The target was a DUF3906 domain-containing protein.

Target sequence: MNLYRFEVTLKGNEVIHVVIAAENDEDAFRLVDVEIEKHFLKLPEIQDISLYEKKKIRKGNGFVLSRLETA

Starting nanobody (the binder), numbered sequentially along the chain: DVQLVESGGGLVQPGGSLRLSCAYSGSSYTINTVDWYRQAPGKERELVAGIGIGGTNYADSTNYADSVKGRFTISRDSAKNTVYLQMNSLKPEDTAVYYCNARFRFLGISYGYWGQGTQVTVSS

Modelled complex:
Amino acid sequence: MNLYRFEVTLKGNEVIHVVIAAENDEDAFRLVDVEIEKHFLKLPEIQDISLYEKKKIRKGNGFVLSRLETA
Amino acid sequence: DVQLVESGGGLVQPGGSLRLSCAYSGSSYTINTVDWYRQAPGKERELVAGIGIGGTNYADSTNYADSVKGRFTISRDSAKNTVYLQMNSLKPEDTAVYYCNARFRFLGISYGYWGQGTQVTVSS
Repeated sequence: MNLYRFEVTLKGNEVIHVVIAAENDEDAFRLVDVEIEKHFLKLPEIQDISLYEKKKIRKGNGFVLSRLETA
Repeated sequence: DVQLVESGGGLVQPGGSLRLSCAYSGSSYTINTVDWYRQAPGKERELVAGIGIGGTNYADSTNYADSVKGRFTISRDSAKNTVYLQMNSLKPEDTAVYYCNARFRFLGISYGYWGQGTQVTVSS
């Protein structure tokens, strides 16, 4: 079981963080869509899904999420 | 599971050379492109060079950032699933963590994997 950190680019160049717990990379990528559907009332158009970090789920593991904004 | 392993970073004097390697494996999908990005402290990650691996275009199509054109060369060894970045005439402003980025497209969406990065330091 791993913790995955994605940055997802939406139409209009908005970038959001998505964090997924999954057993493998393929499931993690698929679950990104699922989490986005849960979050938005109107499903946004996804342009890019990029995996930046993967860690085993263990006590003390986590990510620092930086701001995804310019100007 | 896709694995990306960067190597070849280090400390080098101005005017020196380094060769970075990115080994990739384990994809259920055909990788379309492999790119090198870099990120200096306090700056955003920027594209350095890219190379086509597969897809609708034939392999080995390359592109470069203006700042590295003529000094850096991207290439690949398809037998080893490895992409190289030959960096010549290195300058202090080339100091950064260099990342390999492998991408494929499926159903109109781009999917990417990032490596962990390799440090390049150009200093006297």

All structures, and all gains and losses described here, were computed rather than measured.

The first trial made the changes F104W/G112S in the binder's CDR3. F104 had no stable contact, while G112 formed backbone hydrogen bonds with target strand residues I49 and L51. The modelled interface improved greatly, and this became the parent sequence. W104 rested against F29 on the target helix, and S112 added a hydrogen bond to target S50 while keeping the backbone pairing. The larger ring and the new hydroxyl may both have helped.

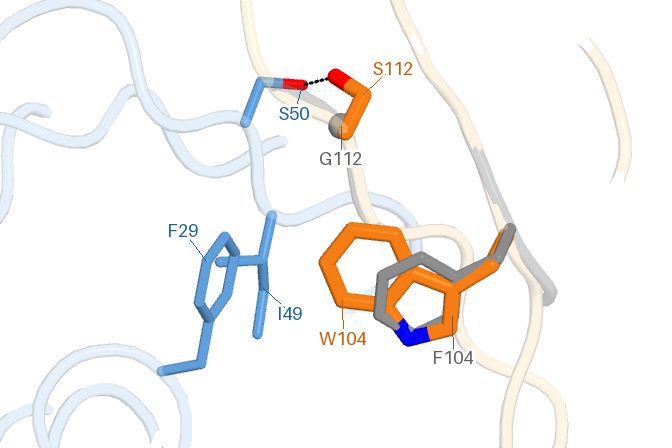
G112S and F104W with target F29, I49 and S50, showing old side chains in gray, new ones in orange and target residues in blue. Each close-up shows one of several predicted models, with close polar atoms joined by dashes; the description keeps to bonds found in a majority of the models.

Trial 2, W104V/S112V, replaced the same residues, which contacted target F29 and I49 to L51, respectively. The modelled interface deteriorated sharply. No reliable binding pose emerged, perhaps because valine offers neither tryptophan's reach nor serine's hydroxyl.

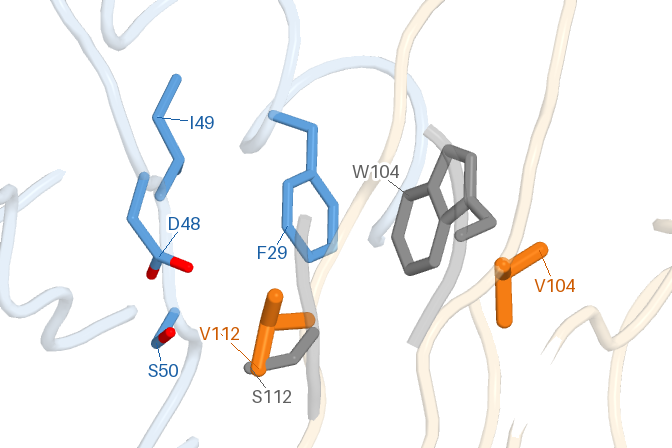
S112V and W104V, overlaid on the parent pose, with target F29 and D48 to S50.

Trial 3 introduced Y111E/S112D. Binder Y111 lay against target F29 and I49, and S112 bonded to the target strand. A large deterioration followed, and the complex could not be modelled with confidence. Carboxylates were probably ill suited to a hydrophobic patch beside the acidic target D48.

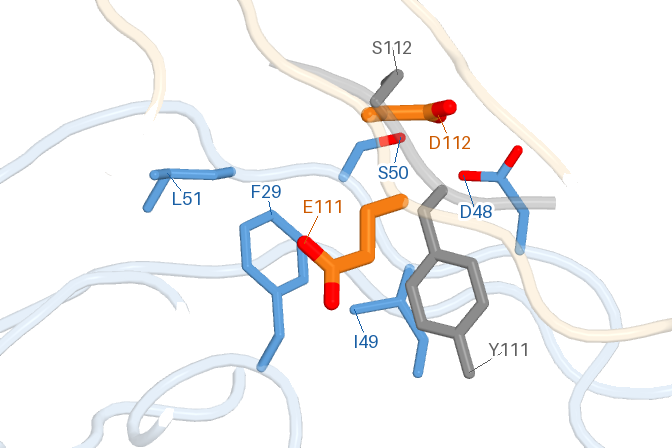
S112D and Y111E, overlaid on the parent pose, with target F29 and D48 to L51.

In trial 4, Y111V/Y113W altered the CDR3 tyrosines, the first touching target F29 and I49 and the second target L51. The modelled interface deteriorated markedly, leaving the pose uncertain. Valine may have been too short to span the patch, or tryptophan too bulky beside L51.

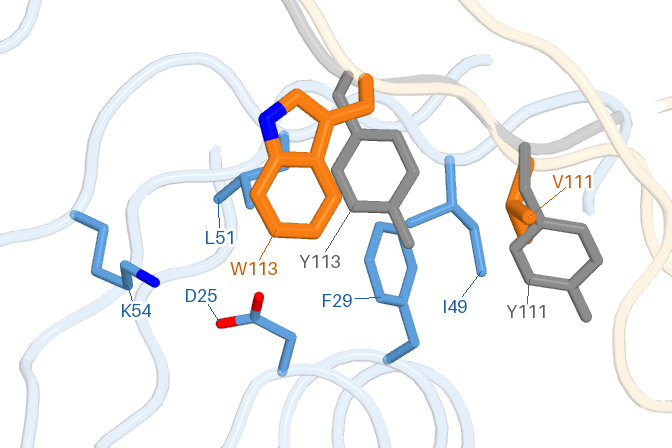
Y111V and Y113W with target D25, F29, I49, L51 and K54.

Trial 5 combined I109L/S110R/Y113E. Binder I109 touched target I49, and Y113 touched L51. S110 paired its backbone with target Q47 and I49 and hydrogen-bonded to D48. The result was a severe deterioration of the modelled interface. The nanobody adopted a different pose, in which R110 formed a salt bridge with target D33 and leaned on I46, while L109 and E113 had no lasting contacts. The new charge pair apparently could not make up for the lost strand pairing and hydrophobic contacts.

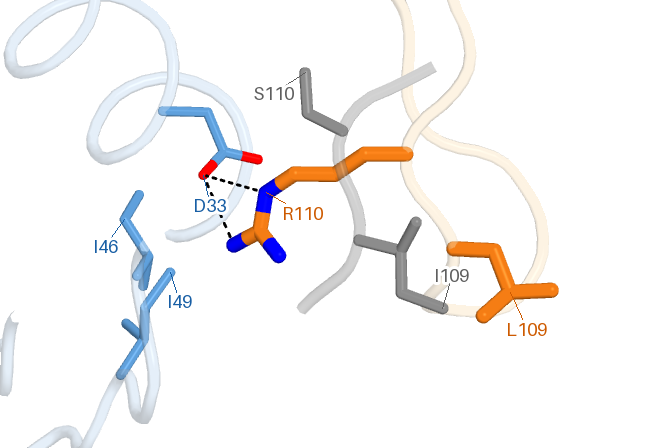
S110R and I109L with target D33, I46 and I49, the parent binder overlaid on the variant's pose.

Trial 6 tested S28K/Y111W. S28, in CDR1, only grazed target E26, whereas Y111 covered target F29 and I49. The modelled interface deteriorated greatly, and no dependable pose was found. Since a lysine near the acidic E26 seemed tolerable, the larger ring at 111 was the likelier cause, though it was not tested alone.

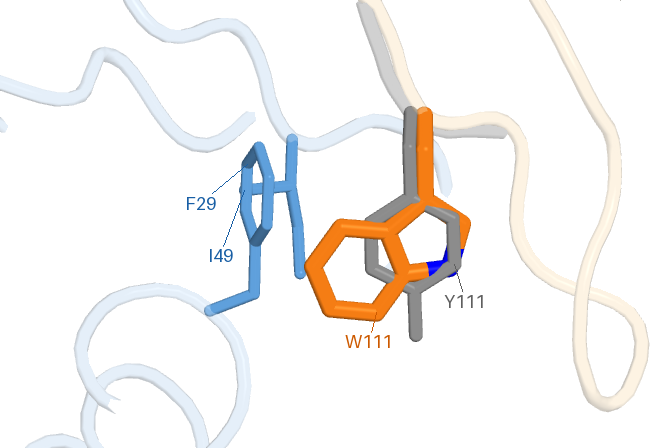
Y111W with target F29 and I49.

Y111L/S112L, in trial 7, placed leucines at the binder positions facing target F29 and I49 and bonding to S50. The deterioration was large, with no well-defined complex. Hydrophobicity alone seemed unable to replace the flat tyrosine ring and the small serine hydroxyl.

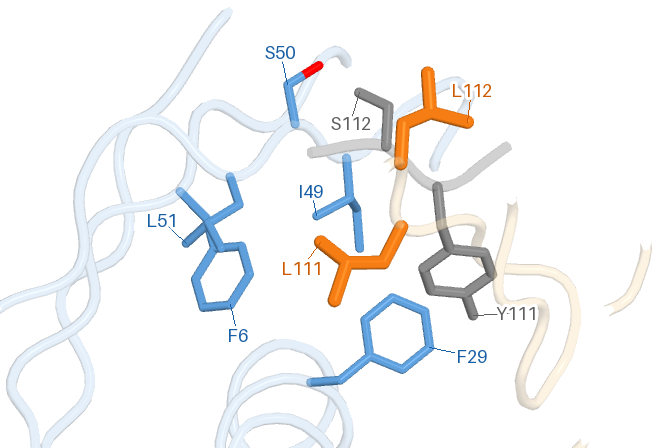
S112L and Y111L with target F6, F29 and I49 to L51.

Trial 8, Y111N/S112G, exchanged the same ring on target F29 and I49 and the same hydroxyl at target S50. The modelled interface deteriorated steeply, and the pose became unreliable. Glycine at 112 had supported strand pairing in the starting design, so suspicion fell mainly on the small, polar N111.

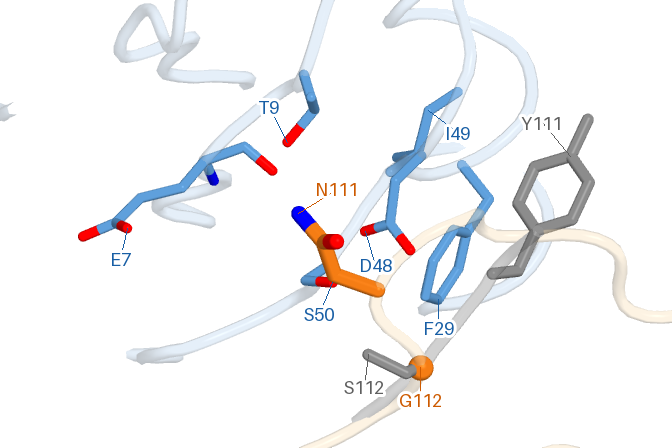
S112G and Y111N, overlaid on the parent pose, with target F29 and D48 to S50 among the residues drawn.

Trial 9 made S110E/Y111E, where the binder's serine had bonded to target Q47, D48 and I49 and its tyrosine had covered F29 and I49. This caused a major deterioration, and no credible pose was obtained. E110 would probably repel target D48, and E111 would put a charge against nonpolar side chains.

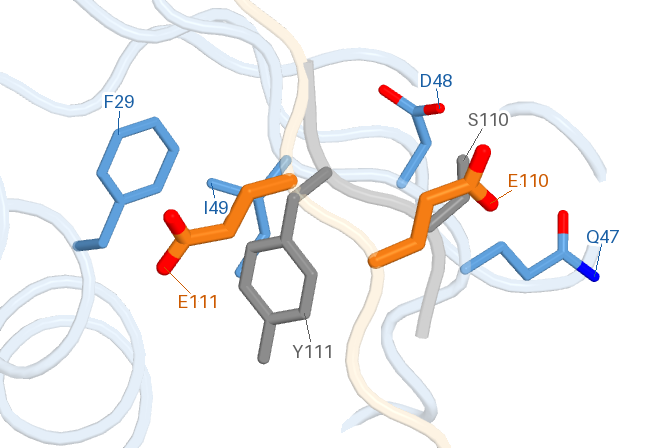
S110E and Y111E, overlaid on the parent pose, with target F29 and Q47 to I49.

Trial 10 paired a CDR1 change with a CDR3 change, N32D/L107G. Neither original residue was in stable contact with the target. The modelled interface improved, and both changes entered the parent sequence. D32 and G107 made no persistent contacts either, so the contacts did not explain the gain.

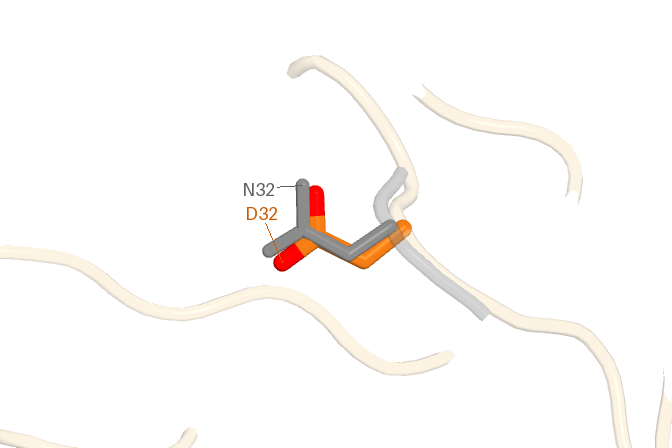
N32D, with no target residue near enough to be drawn.

Trial 11 introduced Y29F/G55S/Y113M across the three CDRs. Binder Y29 and G55 had no stable contacts, and Y113 only brushed target L51 in this parent. An improvement in the modelled interface followed, and all three changes were carried forward. Binder F29 settled against target D25, E26 and F29, and M113 contacted target F29 and L51, while S55 remained uninvolved. Losing a hydroxyl may have let the ring sit on the helix, and flexible methionine may have fitted better between helix and strand.

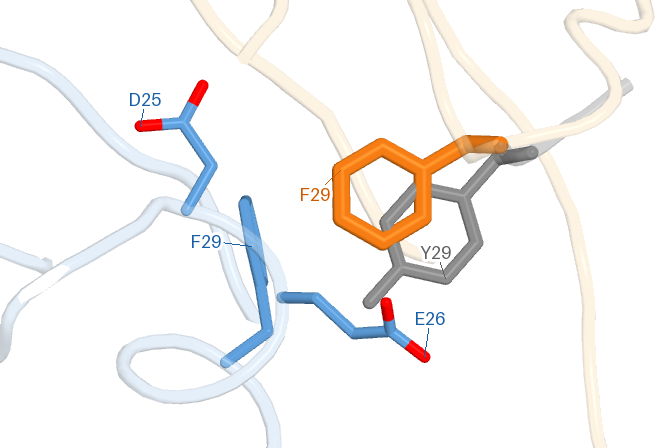
Binder Y29F with target D25, E26 and F29.

In trial 12, F29M/W104V/S112I replaced binder F29, which lay on target D25, E26 and F29, along with W104 on target F29 and S112 on the target strand. The modelled interface deteriorated heavily, and no pose was trustworthy. Removing aromatic cover from the helix and the hydroxyl facing target S50 could each have contributed.

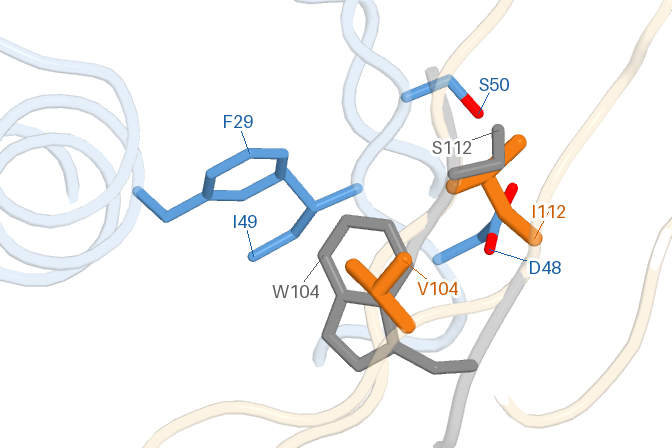
S112I and W104V with target F29 and D48 to S50.

Trial 13 tested S28D/F29Q/I109L. Binder S28 skimmed target E26, binder F29 lay along the helix, and I109 now touched target I46 as well as I49. The modelled interface showed a large deterioration. D28 and Q29 made no stable contacts, and L109 kept only I46. Losing the ring probably mattered, and aspartate may have been repelled by target D25 and E26.

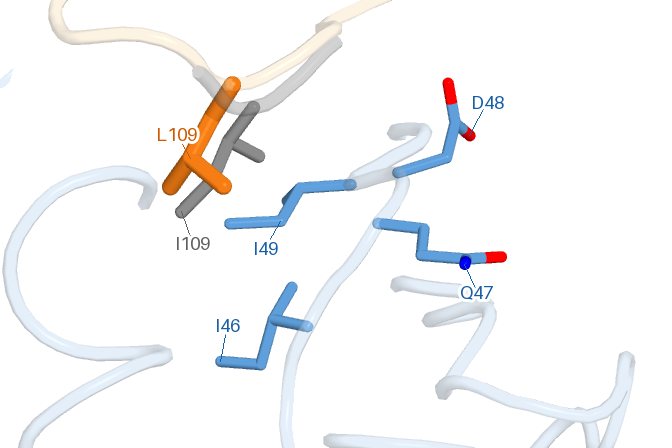
I109L with target I46 to I49.

Trial 14, I109L/S110Q/Y111P, altered consecutive CDR3 residues that together held target I46 to I49 and F29. The modelled interface deteriorated greatly. L109 only grazed target I46 and I49, Q110 lost the backbone pairing and scarcely reached D48, and P111 touched F29 alone. Binder V2 gained a backbone hydrogen bond to target K54. Proline, which restricts backbone geometry, may have distorted the paired strand.

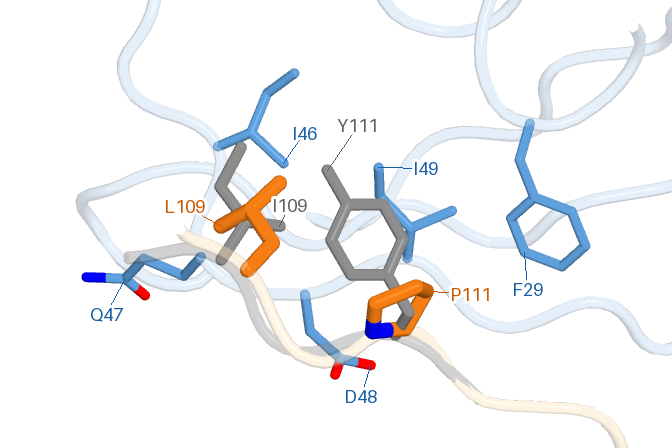
I109L and Y111P with target F29 and I46 to I49.

Trial 15 made F29L/S112H, replacing the binder's ring on target D25, E26 and F29 and its hydroxyl at S50. The modelled interface deteriorated. L29 lost hold of the helix. H112 kept the backbone pairing, lay against target S50 and hydrogen-bonded to D48, but binder R103 and S110 lost their bonds to D48. Histidine may thus have displaced better partners for that aspartate.

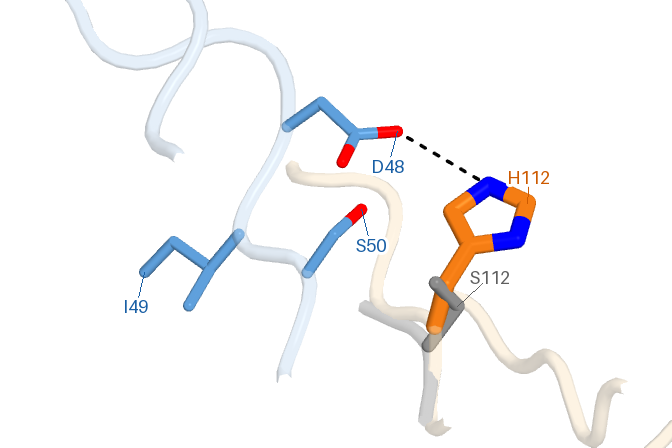
S112H with target D48, I49 and S50.

In trial 16, R103S/S112V changed the CDR3 arginine that formed a salt bridge with target D48 and the serine bonded to target S50. The deterioration of the modelled interface was large. S103 made no lasting contact, while V112 preserved the backbone pairing and rested on S50 without a hydrogen bond. Pairing alone appeared insufficient once these polar side-chain interactions were gone.

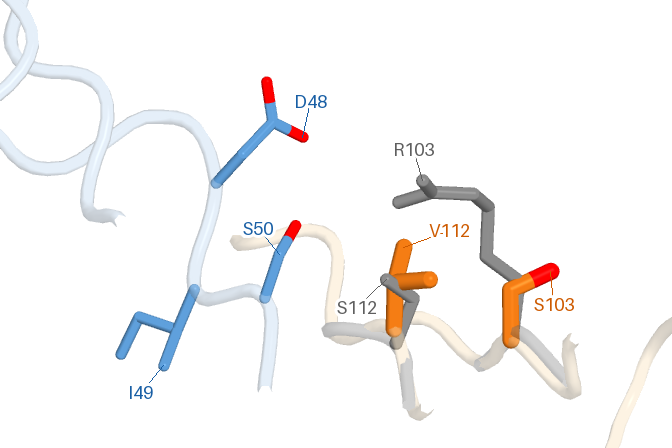
S112V and R103S with target D48, I49 and S50.

Trial 17 combined S110K/S112G/M113Y. The binder's serines hydrogen-bonded to target D48 and S50, and M113 touched target F29 and L51. The modelled interface deteriorated. Backbone pairing survived, but K110 lay against D48 without a salt bridge, G112 had no side chain for S50, and Y113 reached only L51. These losses together probably accounted for the decline.

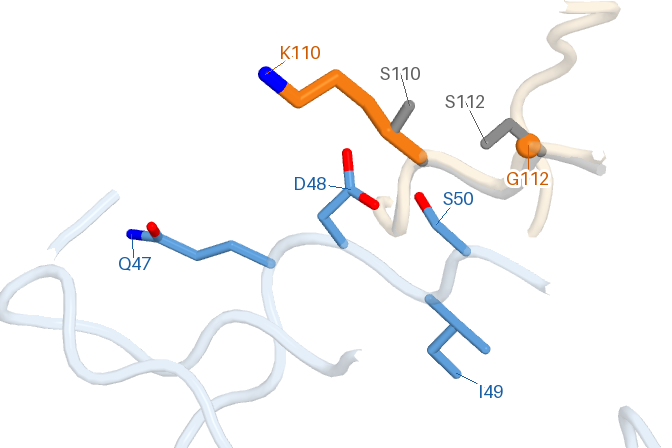
S112G and S110K with target Q47 to S50.

Trial 18 tested I109F/S112H, at binder positions that contacted target I46 and I49 and bonded to I49 through L51, respectively. The modelled interface deteriorated sharply, and no reliable pose remained. H112 had allowed strand pairing in trial 15, suggesting that the bulky F109, alone or with histidine, was the obstacle.

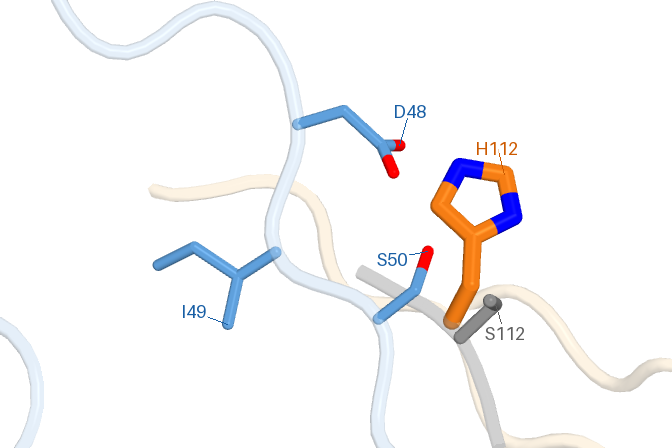
S112H with target D48, I49 and S50.

The best design was the parent sequence established in trial 11, carrying Y29F/N32D/G55S/F104W/L107G/G112S/Y113M. Its modelled interface was greatly improved over the start and was predicted with confidence.

Final sequence: DVQLVESGGGLVQPGGSLRLSCAYSGSSFTIDTVDWYRQAPGKERELVAGIGIGSTNYADSTNYADSVKGRFTISRDSAKNTVYLQMNSLKPEDTAVYYCNARWRFGGISYSMWGQGTQVTVSS

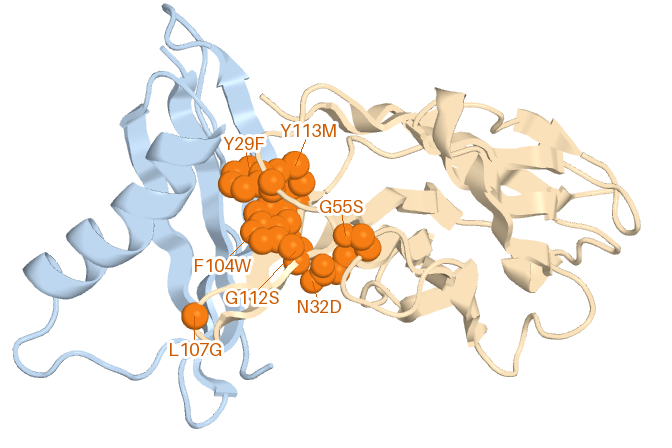
The final complex, with the target in pale blue, the binder in pale orange and side chains that differ from the start as orange spheres.

Overall, the predictions favored a CDR3 that pairs with the target strand, using the backbones of binder S110, S112 and W114 against target Q47, I49 and L51. They favored small hydroxyl side chains at 110 and 112 for target D48 and S50, with R103 countering the charge of D48. Around target F29, I49 and L51, they favored hydrophobic cover from the binder: phenylalanine at 29, tryptophan at 104, tyrosine at 111 and methionine at 113, with isoleucine at 109 reaching target I46 and I49. Framework contacts completed the site, with binder D1 and V2 at target D25, and R45 and W114 at target Y52.

The predictions disfavored acidic residues at binder positions 110 to 113, larger side chains at 110 or 112, and the loss of R103 or the rings at 29 and 104. Every variant that replaced Y111 or I109 deteriorated greatly. Because changes were always made in combination, these preferences for individual positions remain inferences.